Student: The target is an IS110 family transposase from the Chryseobacterium group, possibly just one domain of it: MKNYKNYLGFDVSKNTLDYCLLIPERDTVKRGSVANEKKSLQTLFAAFSKEGLMIEDTLVVFEHTGIYSTILAVFLCGNGWNYAEVPAIEIKRSRGLSRGKSDTIDAQEIAKYAMRNEDKIQLSEVPEIIYQQLTS

The starting binder is a nanobody: QVQLQESGGGLVQPGGSLRLSCAASGSTLILPIMGWYRQDPGKGRELVALIAYRGTARYAGSVKGRFTISRDNAKNTVYLEMSSLKPEDTAVYYCNAAAFDENLELLQFWGQGTQVTVSS

Structure prediction before any mutation:
Amino acid sequence: MKNYKNYLGFDVSKNTLDYCLLIPERDTVKRGSVANEKKSLQTLFAAFSKEGLMIEDTLVVFEHTGIYSTILAVFLCGNGWNYAEVPAIEIKRSRGLSRGKSDTIDAQEIAKYAMRNEDKIQLSEVPEIIYQQLTS
Amino acid sequence: QVQLQESGGGLVQPGGSLRLSCAASGSTLILPIMGWYRQDPGKGRELVALIAYRGTARYAGSVKGRFTISRDNAKNTVYLEMSSLKPEDTAVYYCNAAAFDENLELLQFWGQGTQVTVSS
Repeated sequence: MKNYKNYLGFDVSKNTLDYCLLIPERDTVKRGSVANEKKSLQTLFAAFSKEGLMIEDTLVVFEHTGIYSTILAVFLCGNGWNYAEVPAIEIKRSRGLSRGKSDTIDAQEIAKYAMRNEDKIQLSEVPEIIYQQLTS
Repeated sequence: QVQLQESGGGLVQPGGSLRLSCAASGSTLILPIMGWYRQDPGKGRELVALIAYRGTARYAGSVKGRFTISRDNAKNTVYLEMSSLKPEDTAVYYCNAAAFDENLELLQFWGQGTQVTVSS
């Protein structure tokens, strides 16, 4: 079984993408926020690639948020990244009990979910709407 | 601009096999989807098979179990292995690739087609 080396979680909102990059081998936790826009994603992922992240070793995870996550999904698909859209309830159930809890799932929790559950995560492929365009 | 070059078409007897190839050139662009369509004279172009970058394939019902699509991402090449060929598989086969532009809008590219003829 191959493991990923890098785990990238996105918390997708209408106007922003909060991210957390975990690299367990280096004890790296890197966080940030970018605009939910094509150019911002291009700049962010160019920076990741320059830092040495390889497509084959990186797992990107986020929850499906309808139209707001579509830009991210199409960007990842179009550039060949390994990614998965996961239901929020799956991320919440993996947290266990917490006494200082927040109702929101932040990007770090999503990245930790990816790291801890990679064997259960099925990669997303091409957004279904794109298949519909190709078959009509 | 991406250009697609098909090869491997020809004449074959019913029950025979052919392997189509299609190489993409002209860019280092990731091609999230590649595939094959076919067209009979006087009819519209119909989907045969699609393959995603990671290898998951979708097939038209009429070819499922007889055709296998695969791709080599290092060469940007898609293959269609056709077996148990029938006269109704006779068509011009077109290579297709789909990518996304800077606005994340779908772009499709087409080859010129290769003839497959299945006759006794």

Tutor: No binder here has been made or tested, so all structures and binding effects are predictions.

Student: The first mutant is L106W, numbering straight along the chain. The binder's L106, in CDR3, packs against target Q133 and L134. Is the swap predicted to improve recognition?

Tutor: No, predicted recognition is about the same, so the starting design stays the running best. Tryptophan keeps L134, hydrogen-bonds to Q133 and reaches target G78 and I130. Binder I33, L47 and F100 each lose a contact, which may cancel the gains.

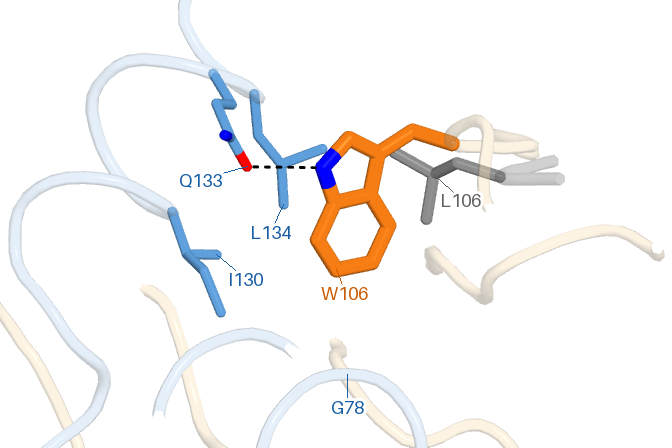
L106W beside target G78, I130, Q133 and L134, with the old side chain gray, the new one orange and target residues blue. Here and below, any dashes link polar atoms that lie close in one sampled model; the description keeps to bonds found in a majority of the models.

Student: Binder L50, in CDR2, rests on target Y131 and L134. Should I expect L50E to boost binding?

Tutor: No, expect no real change, and leucine stays. Glutamate lets go of L134, and binder Y37 loses its hydrogen bond to that residue's backbone. It still packs on Y131, now joined by binder I33, which perhaps compensates.

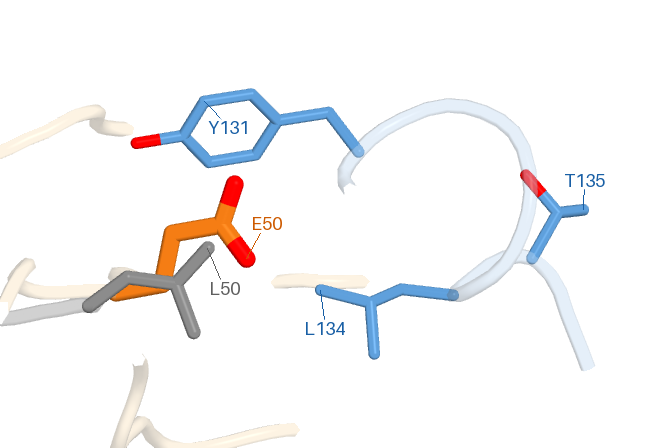
L50E with target Y131, L134 and T135.

Student: Binder A52, also in CDR2, only grazes target V126 and Y131. What would you expect A52P to do to binding?

Tutor: Probably strengthen it, and this mutant becomes the running best. Proline packs on V126 and binder I33 gains Y131, though binder L47 leaves target T135. The ring likely fills nonpolar space that alanine left open.

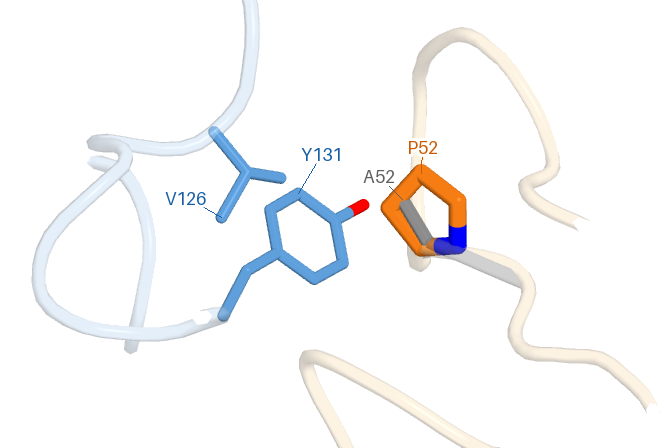
A52P with target V126 and Y131.

Student: Back at binder L106, which lies against target Q133 and L134, what's the predicted verdict on L106Y?

Tutor: Unfavorable: much weaker binding. Tyrosine packs only on target I130, and binder A98 loses L134 too. Size alone can't explain it, since tryptophan was tolerated. The likelier difference is that tryptophan kept Q133 and L134.

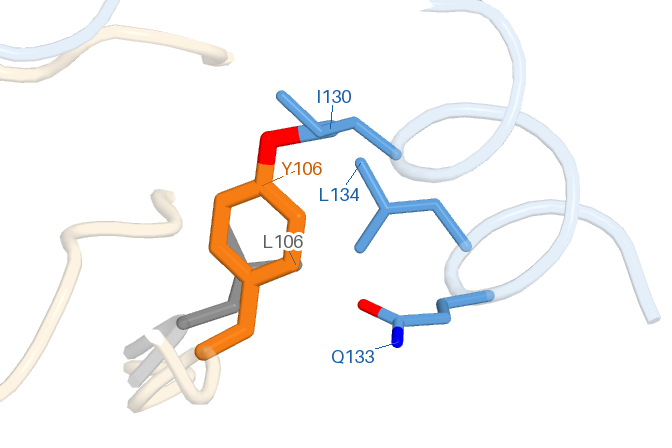
L106Y with target I130, Q133 and L134.

Student: Binder L104, in CDR3, sits on target K38 and F75. Does L104I compromise binding relative to the running best?

Tutor: Yes, it's predicted to. Isoleucine keeps K38 but trades F75 for target V74. It is as greasy as leucine but branches closer to the backbone, so shape seems to matter for reaching the aromatic ring.

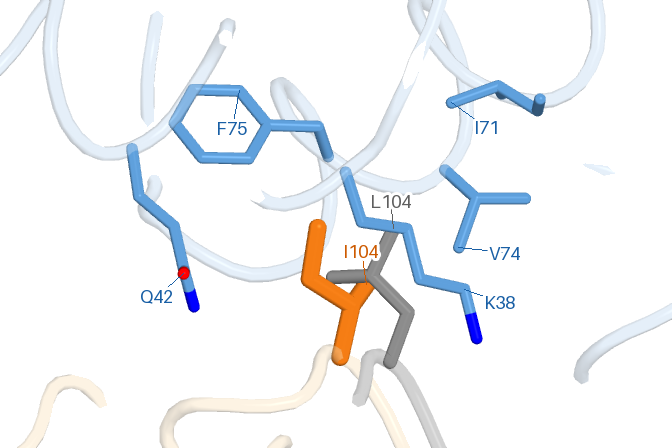
L104I with target K38, V74 and F75.

Student: Does L50S, replacing the binder leucine on target Y131 and L134, improve recognition?

Tutor: No, predicted recognition worsens. Serine hardly reaches Y131, and the bond from binder Y37 to the L134 backbone goes. Glutamate also lost that bond but kept packing on Y131, so this position probably needs enough length to reach the tyrosine.

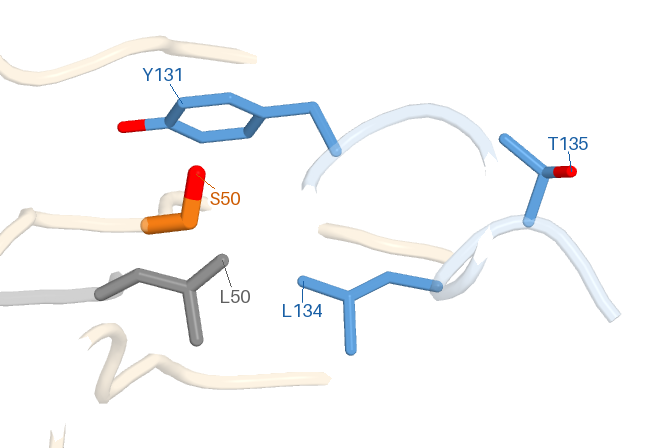
L50S with target Y131, L134 and T135.

Student: Binder R58, in CDR2, forms a salt bridge with target E128 and packs on Y131. Should I expect a boost from R58Y?

Tutor: No, expect a steep decline. Tyrosine still lies on Y131, but the salt bridge is gone and binder I33 slips off Y131. A neutral ring apparently can't replace the positive charge facing E128.

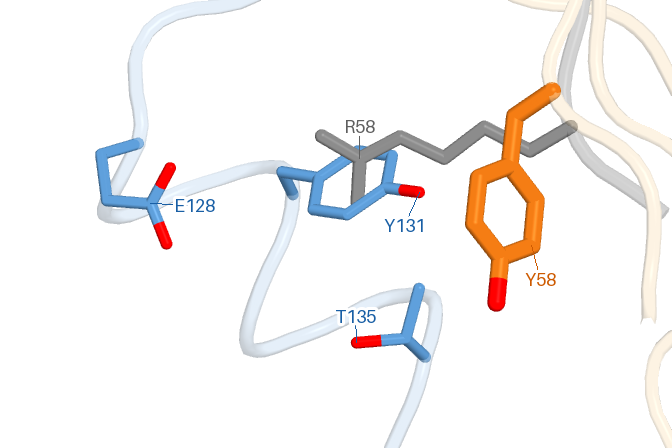
R58Y with target E128, Y131 and T135.

Student: And what would R58P do, replacing that same partner of target E128 and Y131?

Tutor: Probably weaken binding. Proline also keeps Y131 without the salt bridge, and binder R54 and T56 lose hydrogen bonds to target N82 and E125. The missing charge is again a likely cause, though the contacts don't explain why tyrosine fares worse.

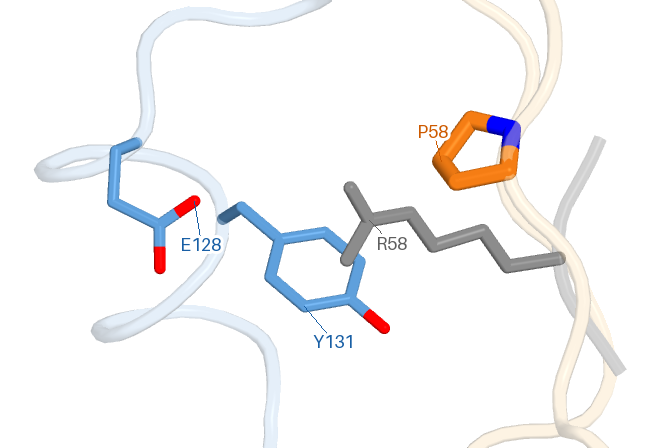
R58P with target E128 and Y131.

Student: In the running best, binder R54 in CDR2 hydrogen-bonds to the target's G80 backbone and to N82, and also packs on N82. What's the verdict on R54H?

Tutor: Unfavorable: weaker predicted binding. Histidine keeps the G80 bond and packs there, but loses N82 entirely. It may be too short to span both residues of this target loop.

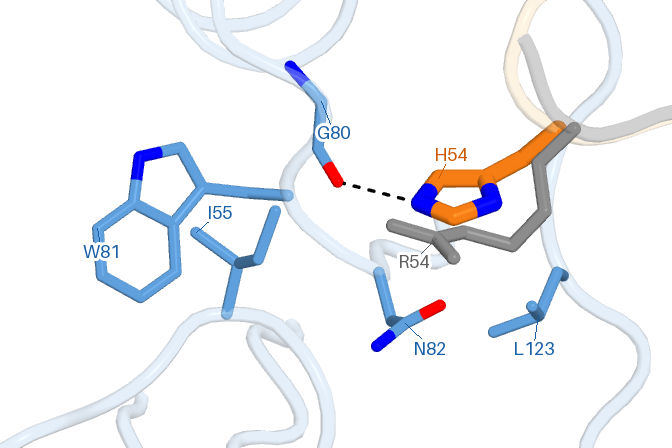
R54H with target G80, N82 and L123.

Student: Binder P32, in CDR1, packs against target G78. Does P32D compromise binding?

Tutor: Yes, severely, by the prediction. The mutant has no reliable modelled pose, so its contacts can't be read. Plausibly, a charge is costly so close to the target's helix, or the loop needs proline's stiffness.

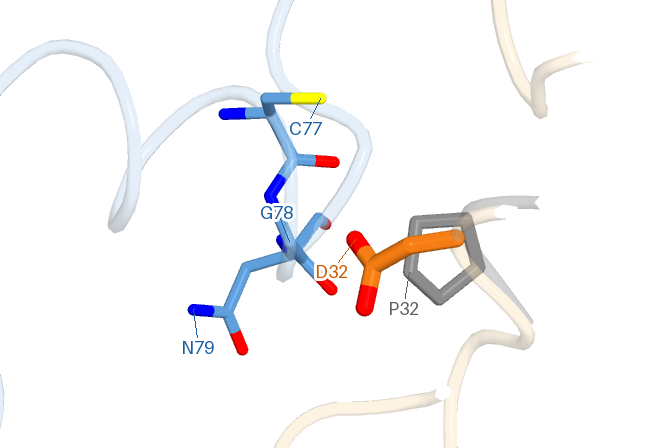
P32D overlaid on the earlier design's pose, with target C77, G78 and N79.

Student: Nearby in CDR1, binder I30 leans on target N79. Does I30Q give better recognition?

Tutor: No, recognition is predicted to worsen. Glutamine only brushes N79 and G80, and binder I33 loses Y131. A flexible polar side chain seems to settle here less well than a hydrophobic one.

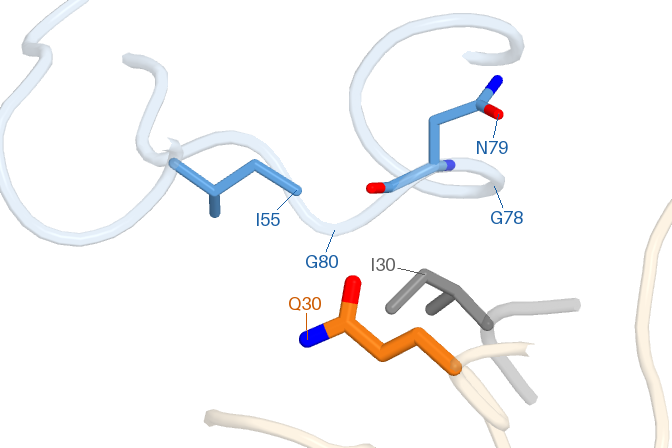
I30Q with target I55, N79 and G80.

Student: Binder A98, in CDR3, touches target L134. Should I expect A98V to boost binding?

Tutor: Yes, a boost is likely, and it joins A52P in the running best. Valine has the same partner, so no new contact explains the gain. Its extra methyl groups may simply fit more snugly against the leucine.

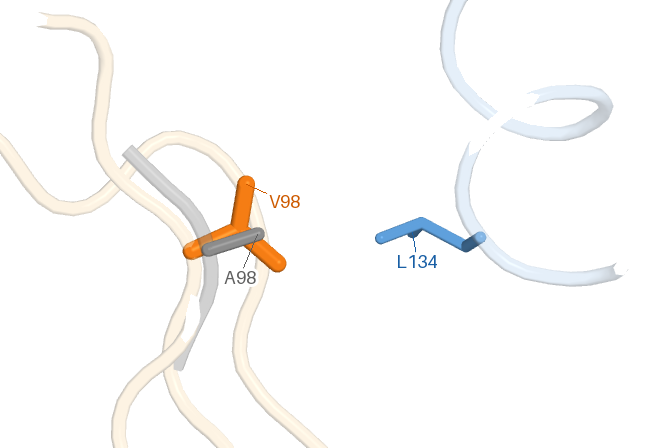
A98V with target L134.

Student: Binder I30 now packs on target I55 and N79. What do you expect from I30F?

Tutor: Probably stronger binding, so it's carried into the running best. Phenylalanine packs on N79 and G80, giving up I55. Binder I33 gains target V126 and R54 gains L123, while P32 eases off G78 and T56 loses its hydrogen bonds to E125. The flat ring may suit the exposed backbone around G80, though those other shifts could contribute.

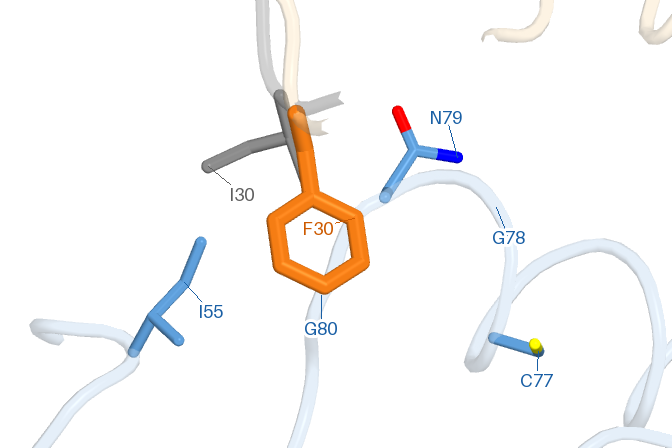
I30F with target I55, N79 and G80.

Student: Binder R58 still pairs with target E128 and lies on Y131. What's the predicted verdict on R58D?

Tutor: Unfavorable: weaker binding. Aspartate makes no lasting target contact, and binder P52 loses V126. It is short and probably repelled by E128. Every replacement tried here loses the salt bridge and fares worse.

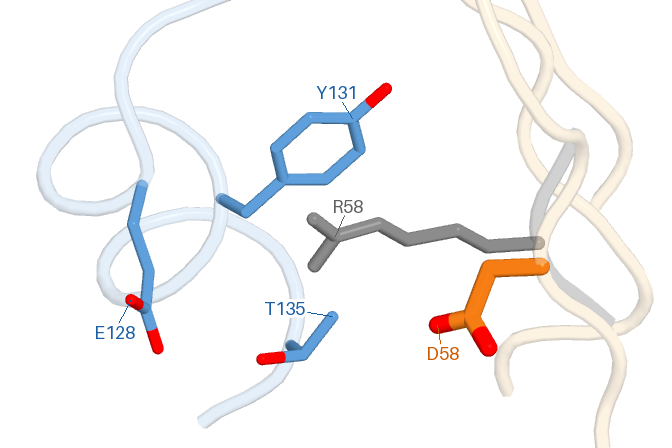
R58D with target E128, Y131 and T135.

Student: Binder T56, in CDR2, now just skims target E125 and Y131. Does T56S compromise binding?

Tutor: No, it's predicted to match the running best, which keeps threonine. Serine skims the same residues, so the missing methyl group probably did little.

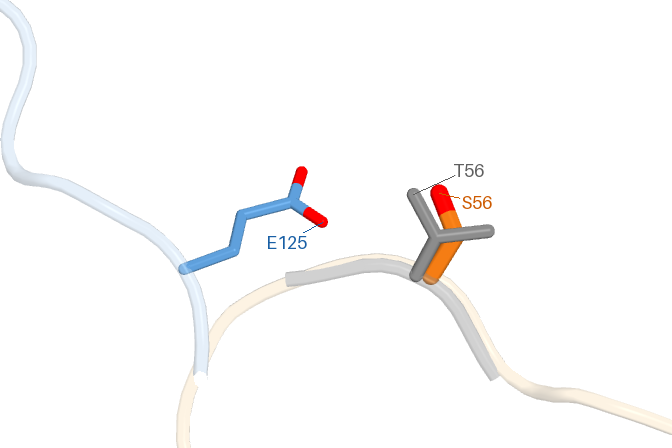
T56S with target E125.

Student: Binder P32 now has only light contact with target C77 and V126. Does P32K improve recognition?

Tutor: No, predicted recognition is far worse. Lysine packs on C77 and hydrogen-bonds to its backbone, and binder T56 regains E125. But binder F30 loses G80, and I33 and P52 both lose V126. With either charge doing badly, proline's value may lie in staying compact and positioning its neighbors.

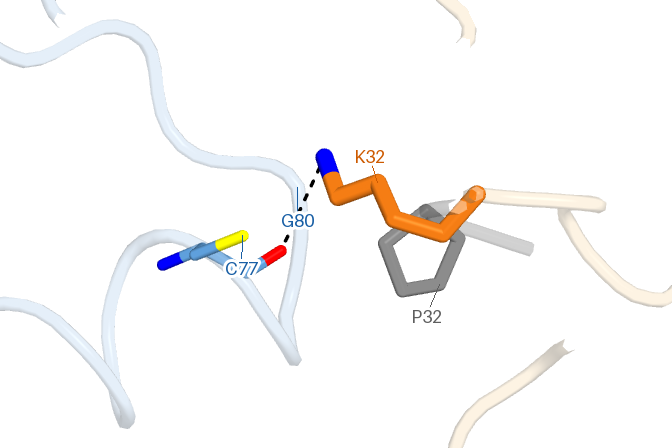
P32K with target C77 and G80.

Student: Binder E102, in CDR3, hydrogen-bonds through its backbone to target Q42. Should I expect a boost from E102I?

Tutor: No, expect essentially no change, and glutamate stays. Isoleucine makes the same backbone bond, which is probably why the side chain matters little.

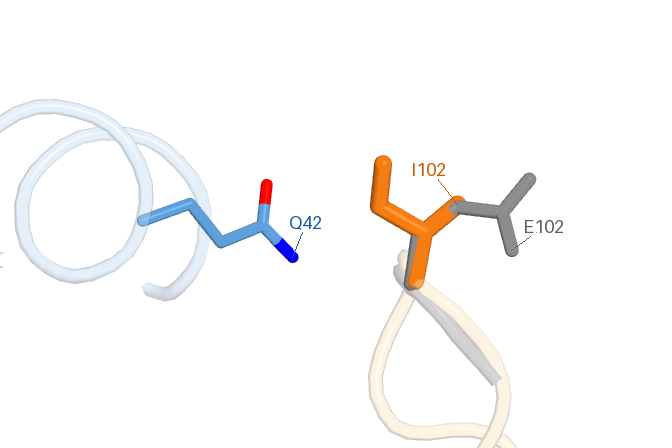
E102I with target Q42.

Student: Binder F100, in CDR3, packs against target V74, G78 and I130. What would F100G do to binding?

Tutor: Probably weaken it. Glycine keeps only a faint touch on G78, and binder L106 shifts toward I130, leaving Q133 and L134. Removing the ring likely empties a hydrophobic patch that its neighbor can't cover without losing its own partners.

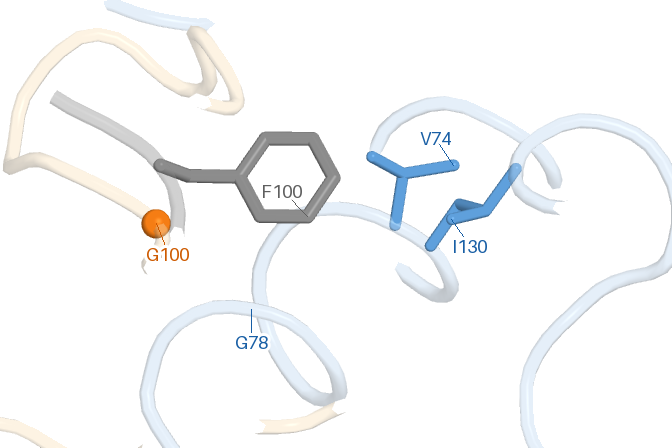
F100G with target V74, G78 and I130.

Student: Which design is best overall?

Tutor: The one carrying A52P, A98V and I30F. It has a confidently modelled interface and is predicted to bind far better than the start: QVQLQESGGGLVQPGGSLRLSCAASGSTLFLPIMGWYRQDPGKGRELVALIPYRGTARYAGSVKGRFTISRDNAKNTVYLEMSSLKPEDTAVYYCNAVAFDENLELLQFWGQGTQVTVSS

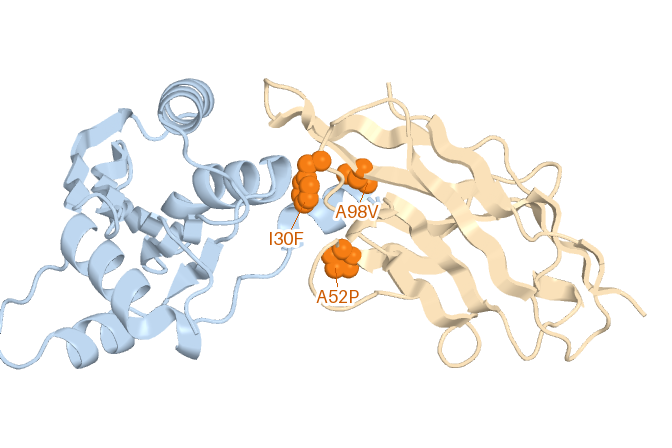
The final complex, with the target pale blue, the binder pale orange and the changed side chains as orange spheres.

Student: So what does this target want from a binder?

Tutor: The predictions favor well-fitted hydrophobic packing around the target's Y131 and L134, with a salt bridge alongside. Binder I33, L50, V98, L106 and Q108 gather around L134, while Y37 bonds to its backbone. Valine is preferred to alanine at 98. Position 50 seems to need a side chain that reaches Y131, and 106 one that keeps Q133 and L134. Arginine at 58 supplies the charge for target E128.

Elsewhere, they favor proline at binder position 52 against target V126, and phenylalanine at 30 against N79 and G80. Phenylalanine at 100 covers V74, G78 and I130, and leucine at 104 reaches K38 and F75. Arginine is preferred to histidine at 54, though in the final model it rests on target L123. Positions 56 and 102 tolerate the swaps tried.

The predictions argue against replacing binder R58, putting a charge in place of P32, shrinking L50 or F100 sharply, and using glutamine at 30, isoleucine at 104 or tyrosine at 106. A new hydrogen bond is not expected to be enough when it costs packing nearby.